The target is peptidase C39 from Deinococcus, possibly just one domain of it.

Target sequence: MTAQAIVDFAPKVGMEARLYAGGSLDTVRTVIRLGLPLIARQSHIPRAGTVIPHWRVVVGYDDVRQQVYLMDPLLGDVQMSYSDFTRVWADHREQFALLYPPSWRVRAQQATG

Starting binder: MKLLKVKIIEKDGKEYEEKIPEKAMVLIDSDPDGDALYVFPKDDKLYVAYKYKDGRITAIALN

Structure prediction before any mutation:
Amino acid sequence: MTAQAIVDFAPKVGMEARLYAGGSLDTVRTVIRLGLPLIARQSHIPRAGTVIPHWRVVVGYDDVRQQVYLMDPLLGDVQMSYSDFTRVWADHREQFALLYPPSWRVRAQQATG
Amino acid sequence: MKLLKVKIIEKDGKEYEEKIPEKAMVLIDSDPDGDALYVFPKDDKLYVAYKYKDGRITAIALN
Repeated sequence: MTAQAIVDFAPKVGMEARLYAGGSLDTVRTVIRLGLPLIARQSHIPRAGTVIPHWRVVVGYDDVRQQVYLMDPLLGDVQMSYSDFTRVWADHREQFALLYPPSWRVRAQQATG
Repeated sequence: MKLLKVKIIEKDGKEYEEKIPEKAMVLIDSDPDGDALYVFPKDDKLYVAYKYKDGRITAIALN
């Protein structure tokens, strides 16, 4: 699944999507606090020497445990340390998408600055 | 119009089934050995849906 495929698909179902790079844990915190999904491009590494790019949906975080909660199209619910989350996200220039109905456009703009 | 049966889990933990139009669901990614992820809007909320190979769909609220 390419980034452009997400952007092209969203209007077909009445939604908007925007692509970004250079996301951070602060980006995650801001987006999640606003009730938006953060769709992150990450490496899935099922075994040594095998890297499969996935889009994962960030659905929560826990600063006390330093964990990010995601949904992955193969693994289902995934819990990652902040260290692991940032490492497999950096492989893809911290690329992410925001996806929202047009009525939420201002909320999405607030999340990215 | 095709409707999909989705088991919805709200932030407070309440679970219920709802019929969601297929055309409202944005495909995020799928894995040939796995399942598929979607996002859809409902009642001014966004939901993340996980679709199993057998066709069952579960979704969680994001707000």

All structures and binding effects here are computed, and none has been measured.

The Val26 to Pro variant looks, by prediction, like a far worse binder than the starting design. The binder's Val26 sits in strand 3 against the target's Phe9, Val13, Met15 and Leu99, and with proline the mutant has no reliable placement on the target. Proline lacks a backbone NH and fits poorly in strands, so it may distort this one.

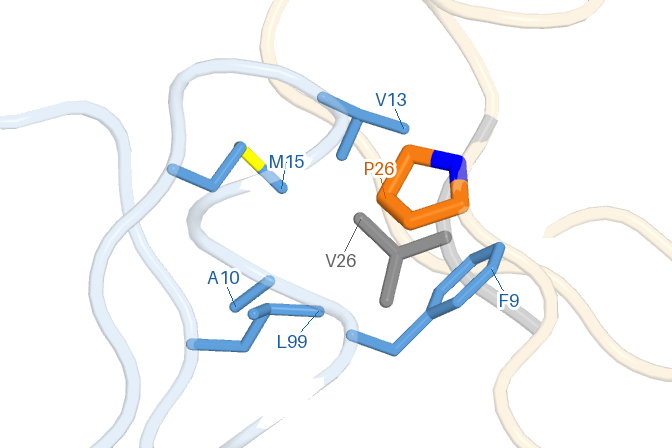
Val26 to Pro, overlaid on the earlier design's pose near target Phe9, Val13, Met15 and Leu99, with the old side chain gray, the new one orange and target residues blue. Here and below, any dashes link polar atoms that lie close in one sampled model; the discussion ignores those that don't recur across predictions.

With Val26 to Tyr, the binder's predicted hold on the target loosens drastically, and again no convincing complex emerges. Tyrosine suits strands but is much larger than valine. The two mutants together suggest that this hydrophobic patch needs a side chain that is both compact and strand-friendly.

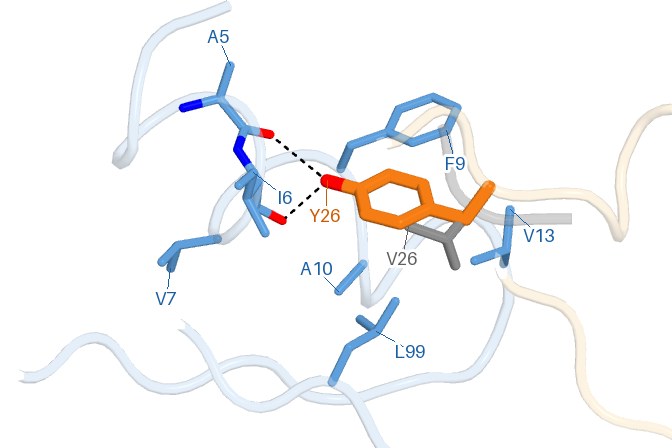
Val26 to Tyr, with target Ile6, Phe9, Val13 and Leu99.

The short version for Pro41 to Leu: likely better binding. In binder strand 4, proline lay against the target's Met15, while leucine reaches target Pro101 instead. The gain could come from that nonpolar contact or from a more regular strand. This mutant becomes the running best.

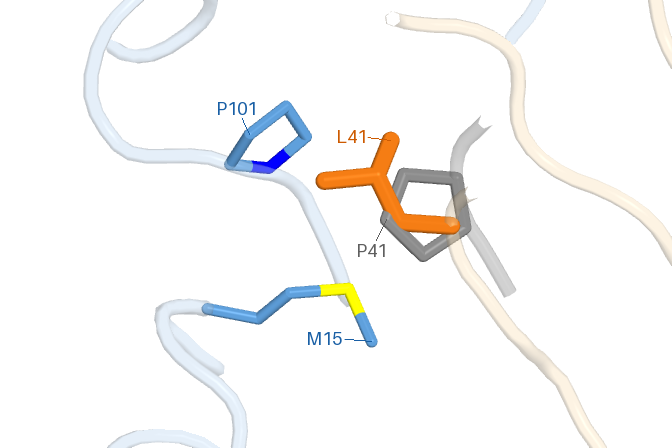
Pro41 to Leu, with target Met15 and Pro101.

The Asp44 to Leu variant is predicted to be a worse binder than the running best. This binder loop residue only grazes the target's Ser103 and Trp104, and leucine merely brushes Trp104, while binder Leu46 loses contact with target Pro37. A greasy side chain with so little to bury itself against probably brings no benefit, so Asp44 stays.

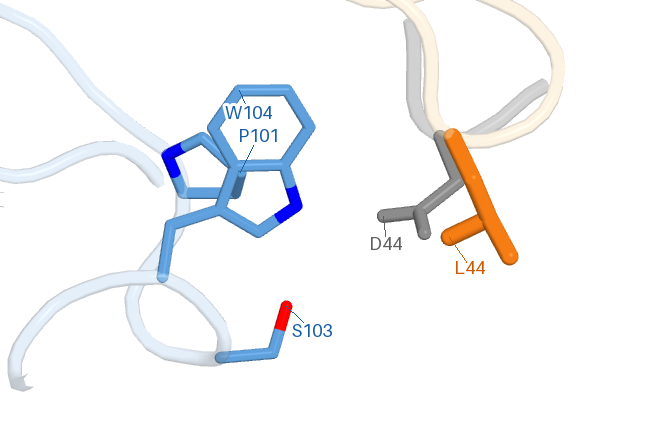
Asp44 to Leu, with target Pro101, Ser103 and Trp104.

With Ile9 to Lys, the modelled hold on the target tightens. Neither residue makes lasting contact with the target from binder strand 1, so the interface doesn't explain it. Lysine may simply suit the binder's own surface better. It joins Leu41 in the running best.

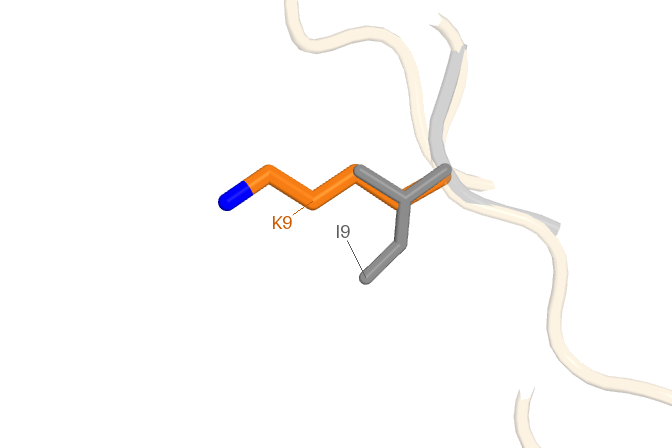
Ile9 to Lys, with no target residue near enough to draw.

The short version for Tyr50 to Thr: likely no change in binding. The tyrosine in binder strand 5 rests on the target's Met71, Pro73 and Gly76, whereas threonine hardly reaches Met71. Meanwhile, binder Asp31 picks up target Pro73 and binder Leu62 picks up target Leu36, which may offset the loss. The running best keeps Tyr50.

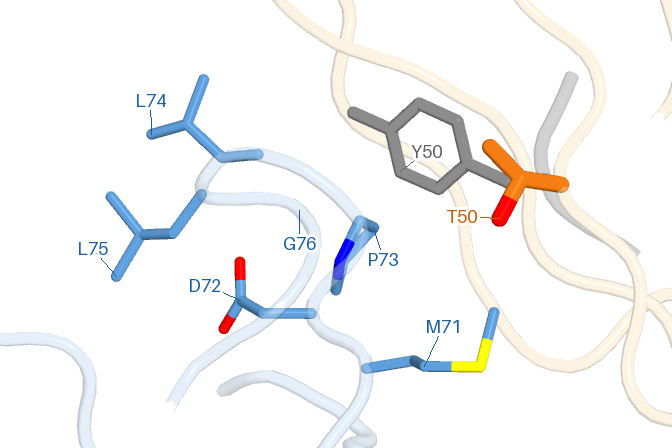
Tyr50 to Thr, with target Met71, Pro73 and Gly76.

The variant combining Lys23 to Phe, Asp29 to Tyr, Val39 to Ile and Leu62 to Phe is computed to bind far worse than the running best, with no dependable pose. Before the replacements, binder Lys23 skimmed target Phe9 and Val13, binder Val39 met target Leu99, and binder Leu62 met target Pro37 and Val59. The binder's Asp29 hydrogen-bonded to the backbone of target Trp55. Losing that bond is a plausible cause, but this mutant cannot separate the replacements.

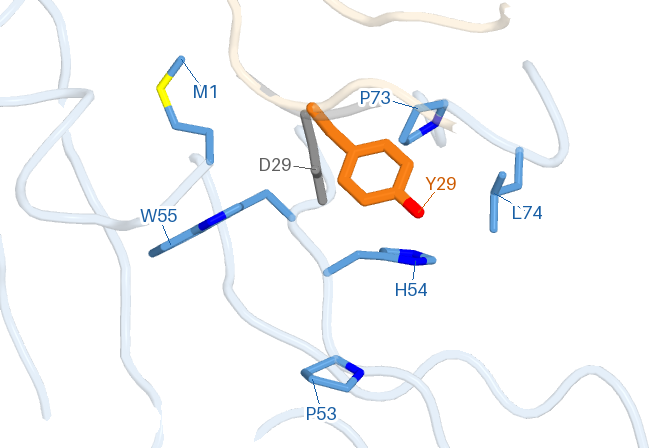
Asp29 to Tyr, with target Met1, His54, Trp55 and Pro73.

With Asp29 to Phe alone, the predicted hold loosens sharply, and the binder has no trustworthy placement. Aspartate in binder strand 3 nestles among the target's Met1, Trp55 and Pro73 while bonding to the Trp55 backbone. A phenyl ring cannot make that bond and needs more room, so a small polar side chain seems important here.

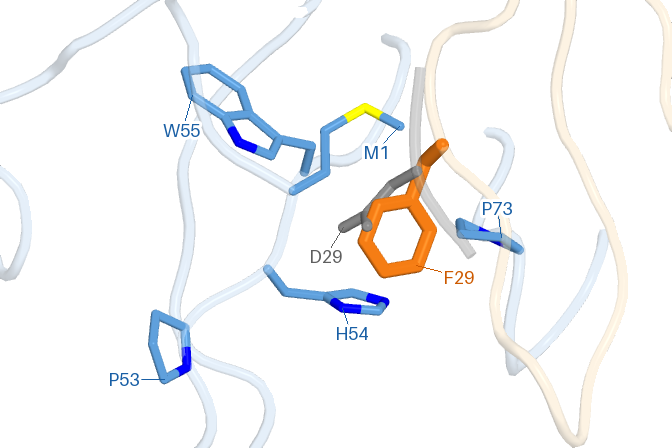
Asp29 to Phe, with target Met1, Trp55 and Pro73.

The short version for Leu27 to Phe: binding likely stays about the same. Both side chains touch only the target's Met1 from binder strand 3, and the neighboring binder Ile28 loses target Val57. The larger ring finds no new partner, and Leu27 is retained.

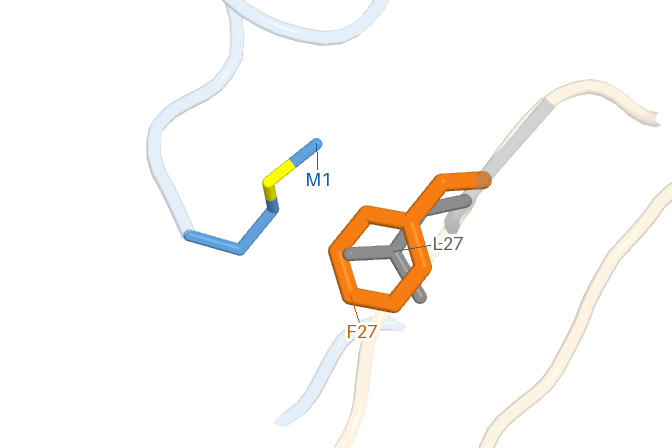
Leu27 to Phe, with target Met1.

The variant with Ile28 to Val, Leu37 to Glu, Val39 to Leu and Leu46 to Met looks, in the modelling, like a worse binder than the running best. Binder Val28 keeps target Ile39 and Val57, Leu39 adds target Pro37 and Ile39, and Met46 adds target Met15. The binder's Glu37, however, loses target Asp72 while staying against Met71 and Pro73. A negative charge on a largely nonpolar patch beside an aspartate might outweigh the added packing, though it isn't tested alone.

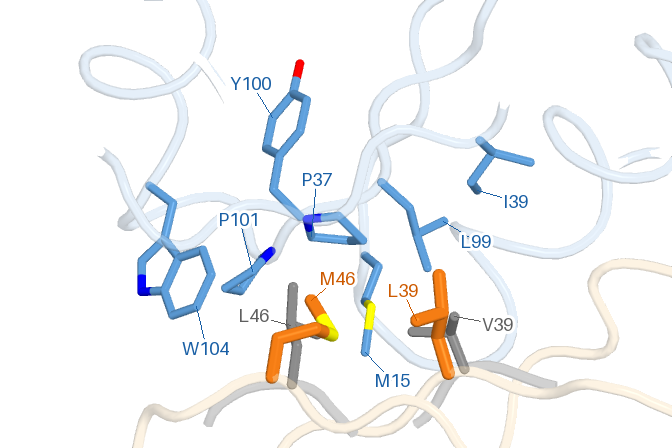
Leu46 to Met and Val39 to Leu, with target Met15, Pro37, Ile39, Leu99 and Trp104.

With Tyr50 to Val, the computed hold loosens dramatically, leaving no credible bound arrangement. Losing the ring's contacts with target Met71, Pro73 and Gly76 can't be the whole story, because the similarly sized threonine was tolerated. The hydroxyl shared by tyrosine and threonine may matter, but the contacts don't settle it.

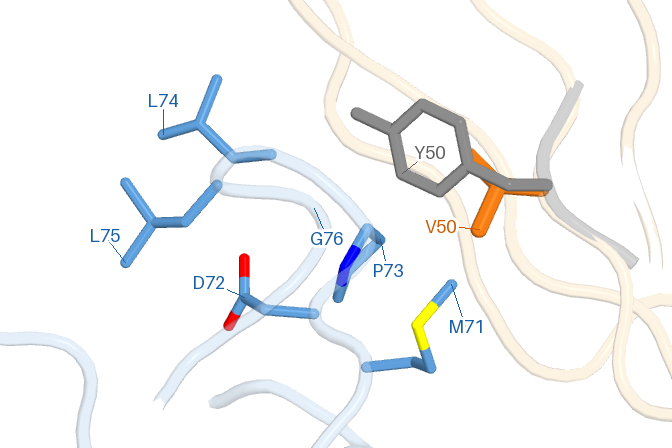
Tyr50 to Val, overlaid on the earlier design's pose near target Met71, Pro73 and Gly76.

The short version for Asp31 to Glu, Leu41 to Met, Asp44 to Gln and Leu46 to Lys together: likely much worse binding, with no well-defined complex. In the running best, binder Asp31 and Asp44 hydrogen-bond to target His54 and Trp104, respectively. Binder Leu41 lies on target Pro101, and binder Leu46 on target Pro37 and Trp104. Longer polar side chains could upset those bonds, and lysine brings charge to a hydrophobic spot, but the blame can't be assigned.

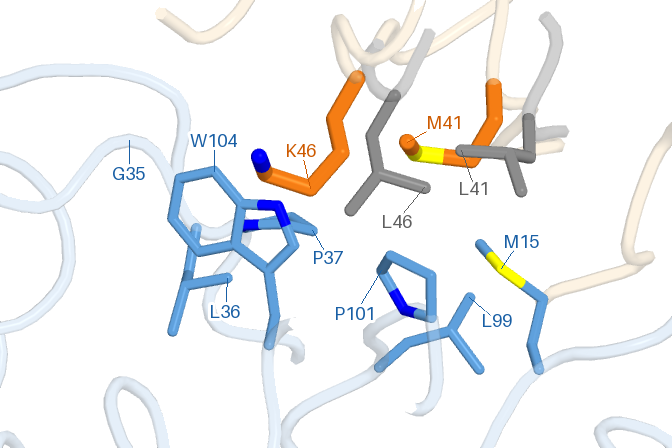
Leu46 to Lys and Leu41 to Met, with target Met15, Pro37, Pro101 and Trp104.

The Asp35 to Ser variant is expected to be a better binder than the running best. In binder strand 4, Asp35 made a backbone-to-backbone hydrogen bond with the target's Pro73. Serine also bonds to that proline's backbone, although binder Tyr50 loses its contact with Pro73. A small, neutral hydroxyl probably sits more comfortably near a backbone carbonyl than a carboxylate does. Ser35 is carried forward.

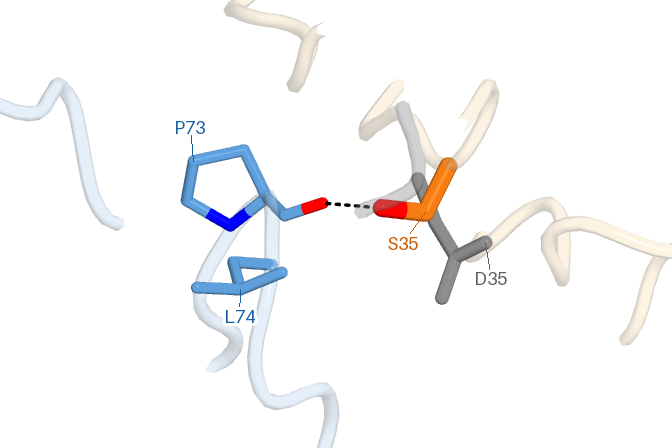
Asp35 to Ser, with target Pro73 and Leu74.

With Lys9 to Ile, Lys23 to Glu, Leu37 to Val and Leu41 to Pro, the predicted hold loosens greatly. The contacts shift only modestly: binder Val37 keeps leucine's partners, Glu23 just skims target Val13, and Pro41 trades target Pro101 for Met15. Binder position 9 still has no steady target contact. This mutant undoes two replacements that each helped alone, which plausibly accounts for some of the drop.

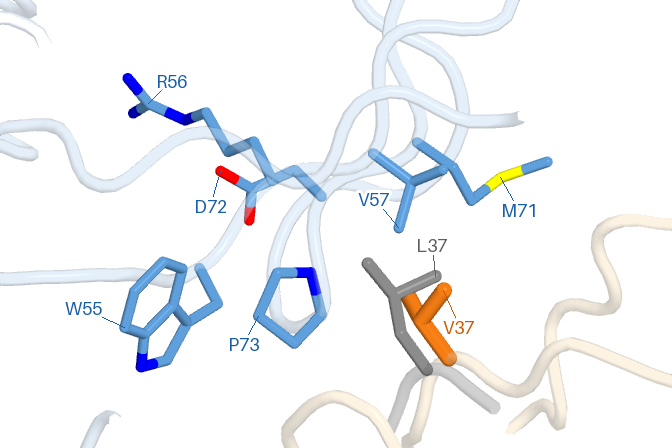
Leu37 to Val, with target Val57, Met71, Asp72 and Pro73.

The short version for Val26 to Glu, Ile28 to Leu, Asp29 to Val and Ser35 to Ile: likely far worse binding, and no reliable pose. Glutamate puts charge where binder Val26 met target Phe9 and Leu99, and leucine reshapes the side chain that met target Ile39, Trp55 and Val57. The other replacements remove polar side chains from binder residues that bonded to the backbone of target Trp55 and Pro73. Any of these could contribute.

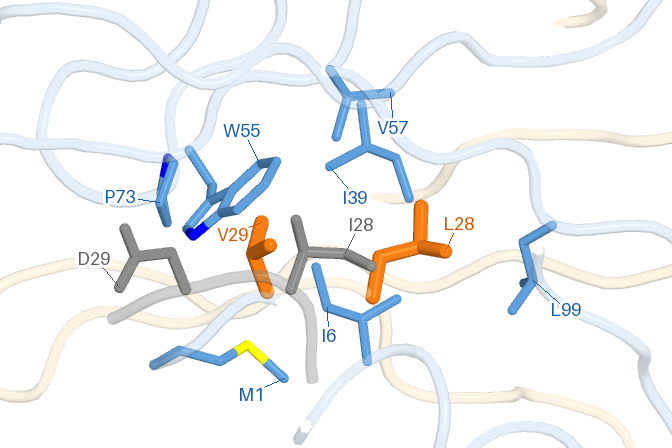
Asp29 to Val and Ile28 to Leu, with target Ile39, Trp55, Val57 and Pro73.

The variant with Ala24 to Leu, Leu37 to Val, Val39 to Met and Ile60 to Arg looks like a better binder than the running best in the predictions. Binder Leu24 settles against target Val13, which alanine scarcely reached. Binder Met39 extends beyond target Leu99 to Pro37, Ile39 and Val57, while binder Val37 lets go of Val57. In binder strand 6, Arg60 swaps packing on target Val59 for a salt bridge with target Asp77. Fuller packing and the charge pair could both help, but no replacement earns the credit alone. All are kept.

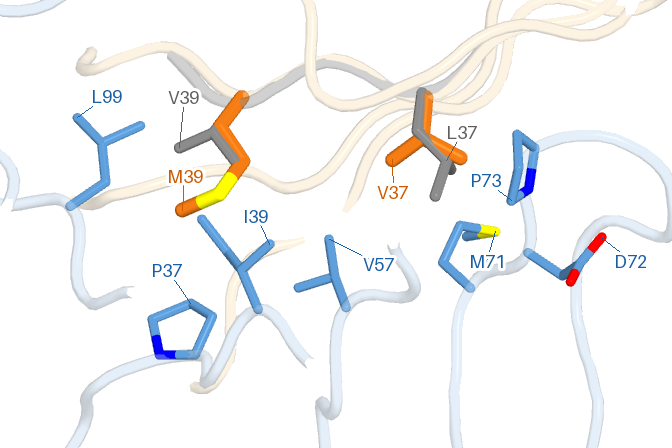
Leu37 to Val and Val39 to Met, with target Pro37, Ile39, Val57, Met71 and Leu99.

That mutant is the best overall, with a confidently modelled interface and far better predicted binding than the start. It carries Lys9, Leu24, Ser35, Val37, Met39, Leu41 and Arg60.

Final binder: MKLLKVKIKEKDGKEYEEKIPEKLMVLIDSDPDGSAVYMFLKDDKLYVAYKYKDGRITARALN

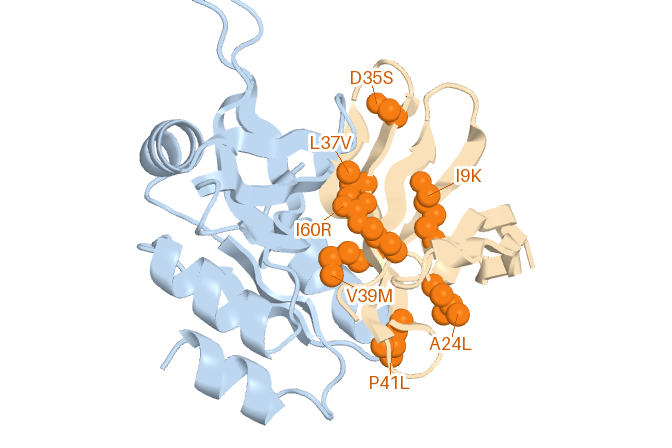
The whole final complex, with the target pale blue, the binder pale orange and side chains that differ from the start as orange spheres.

For this target, the predictions favor a sheet of nonpolar side chains over its Pro37, Ile39, Val57, Met71 and Leu99, supplied by binder Ile28, Val37, Met39, Leu46, Val48 and Leu62. They also favor a compact valine at binder position 26, beside target Phe9, and leucine at 41, facing target Pro101.

Around that core, the favored polar residues are binder Asp29 and Ser35, bonding to the backbone of target Trp55 and Pro73, and binder Asp44 near target Trp104. Tyrosine or threonine serves at binder position 50, and lysine is preferred at 9, away from the interface. Binder Leu24 on target Val13 and binder Arg60 opposite target Asp77 are supported only as part of a group, as are Val37 and Met39.

The predictions argue against proline at binder positions 26 and 41, tyrosine at 26, phenylalanine at 29, leucine at 44 and valine at 50. More tentatively, since the evidence comes from combined replacements, they discourage charges at the hydrophobic binder positions 26, 37 and 46.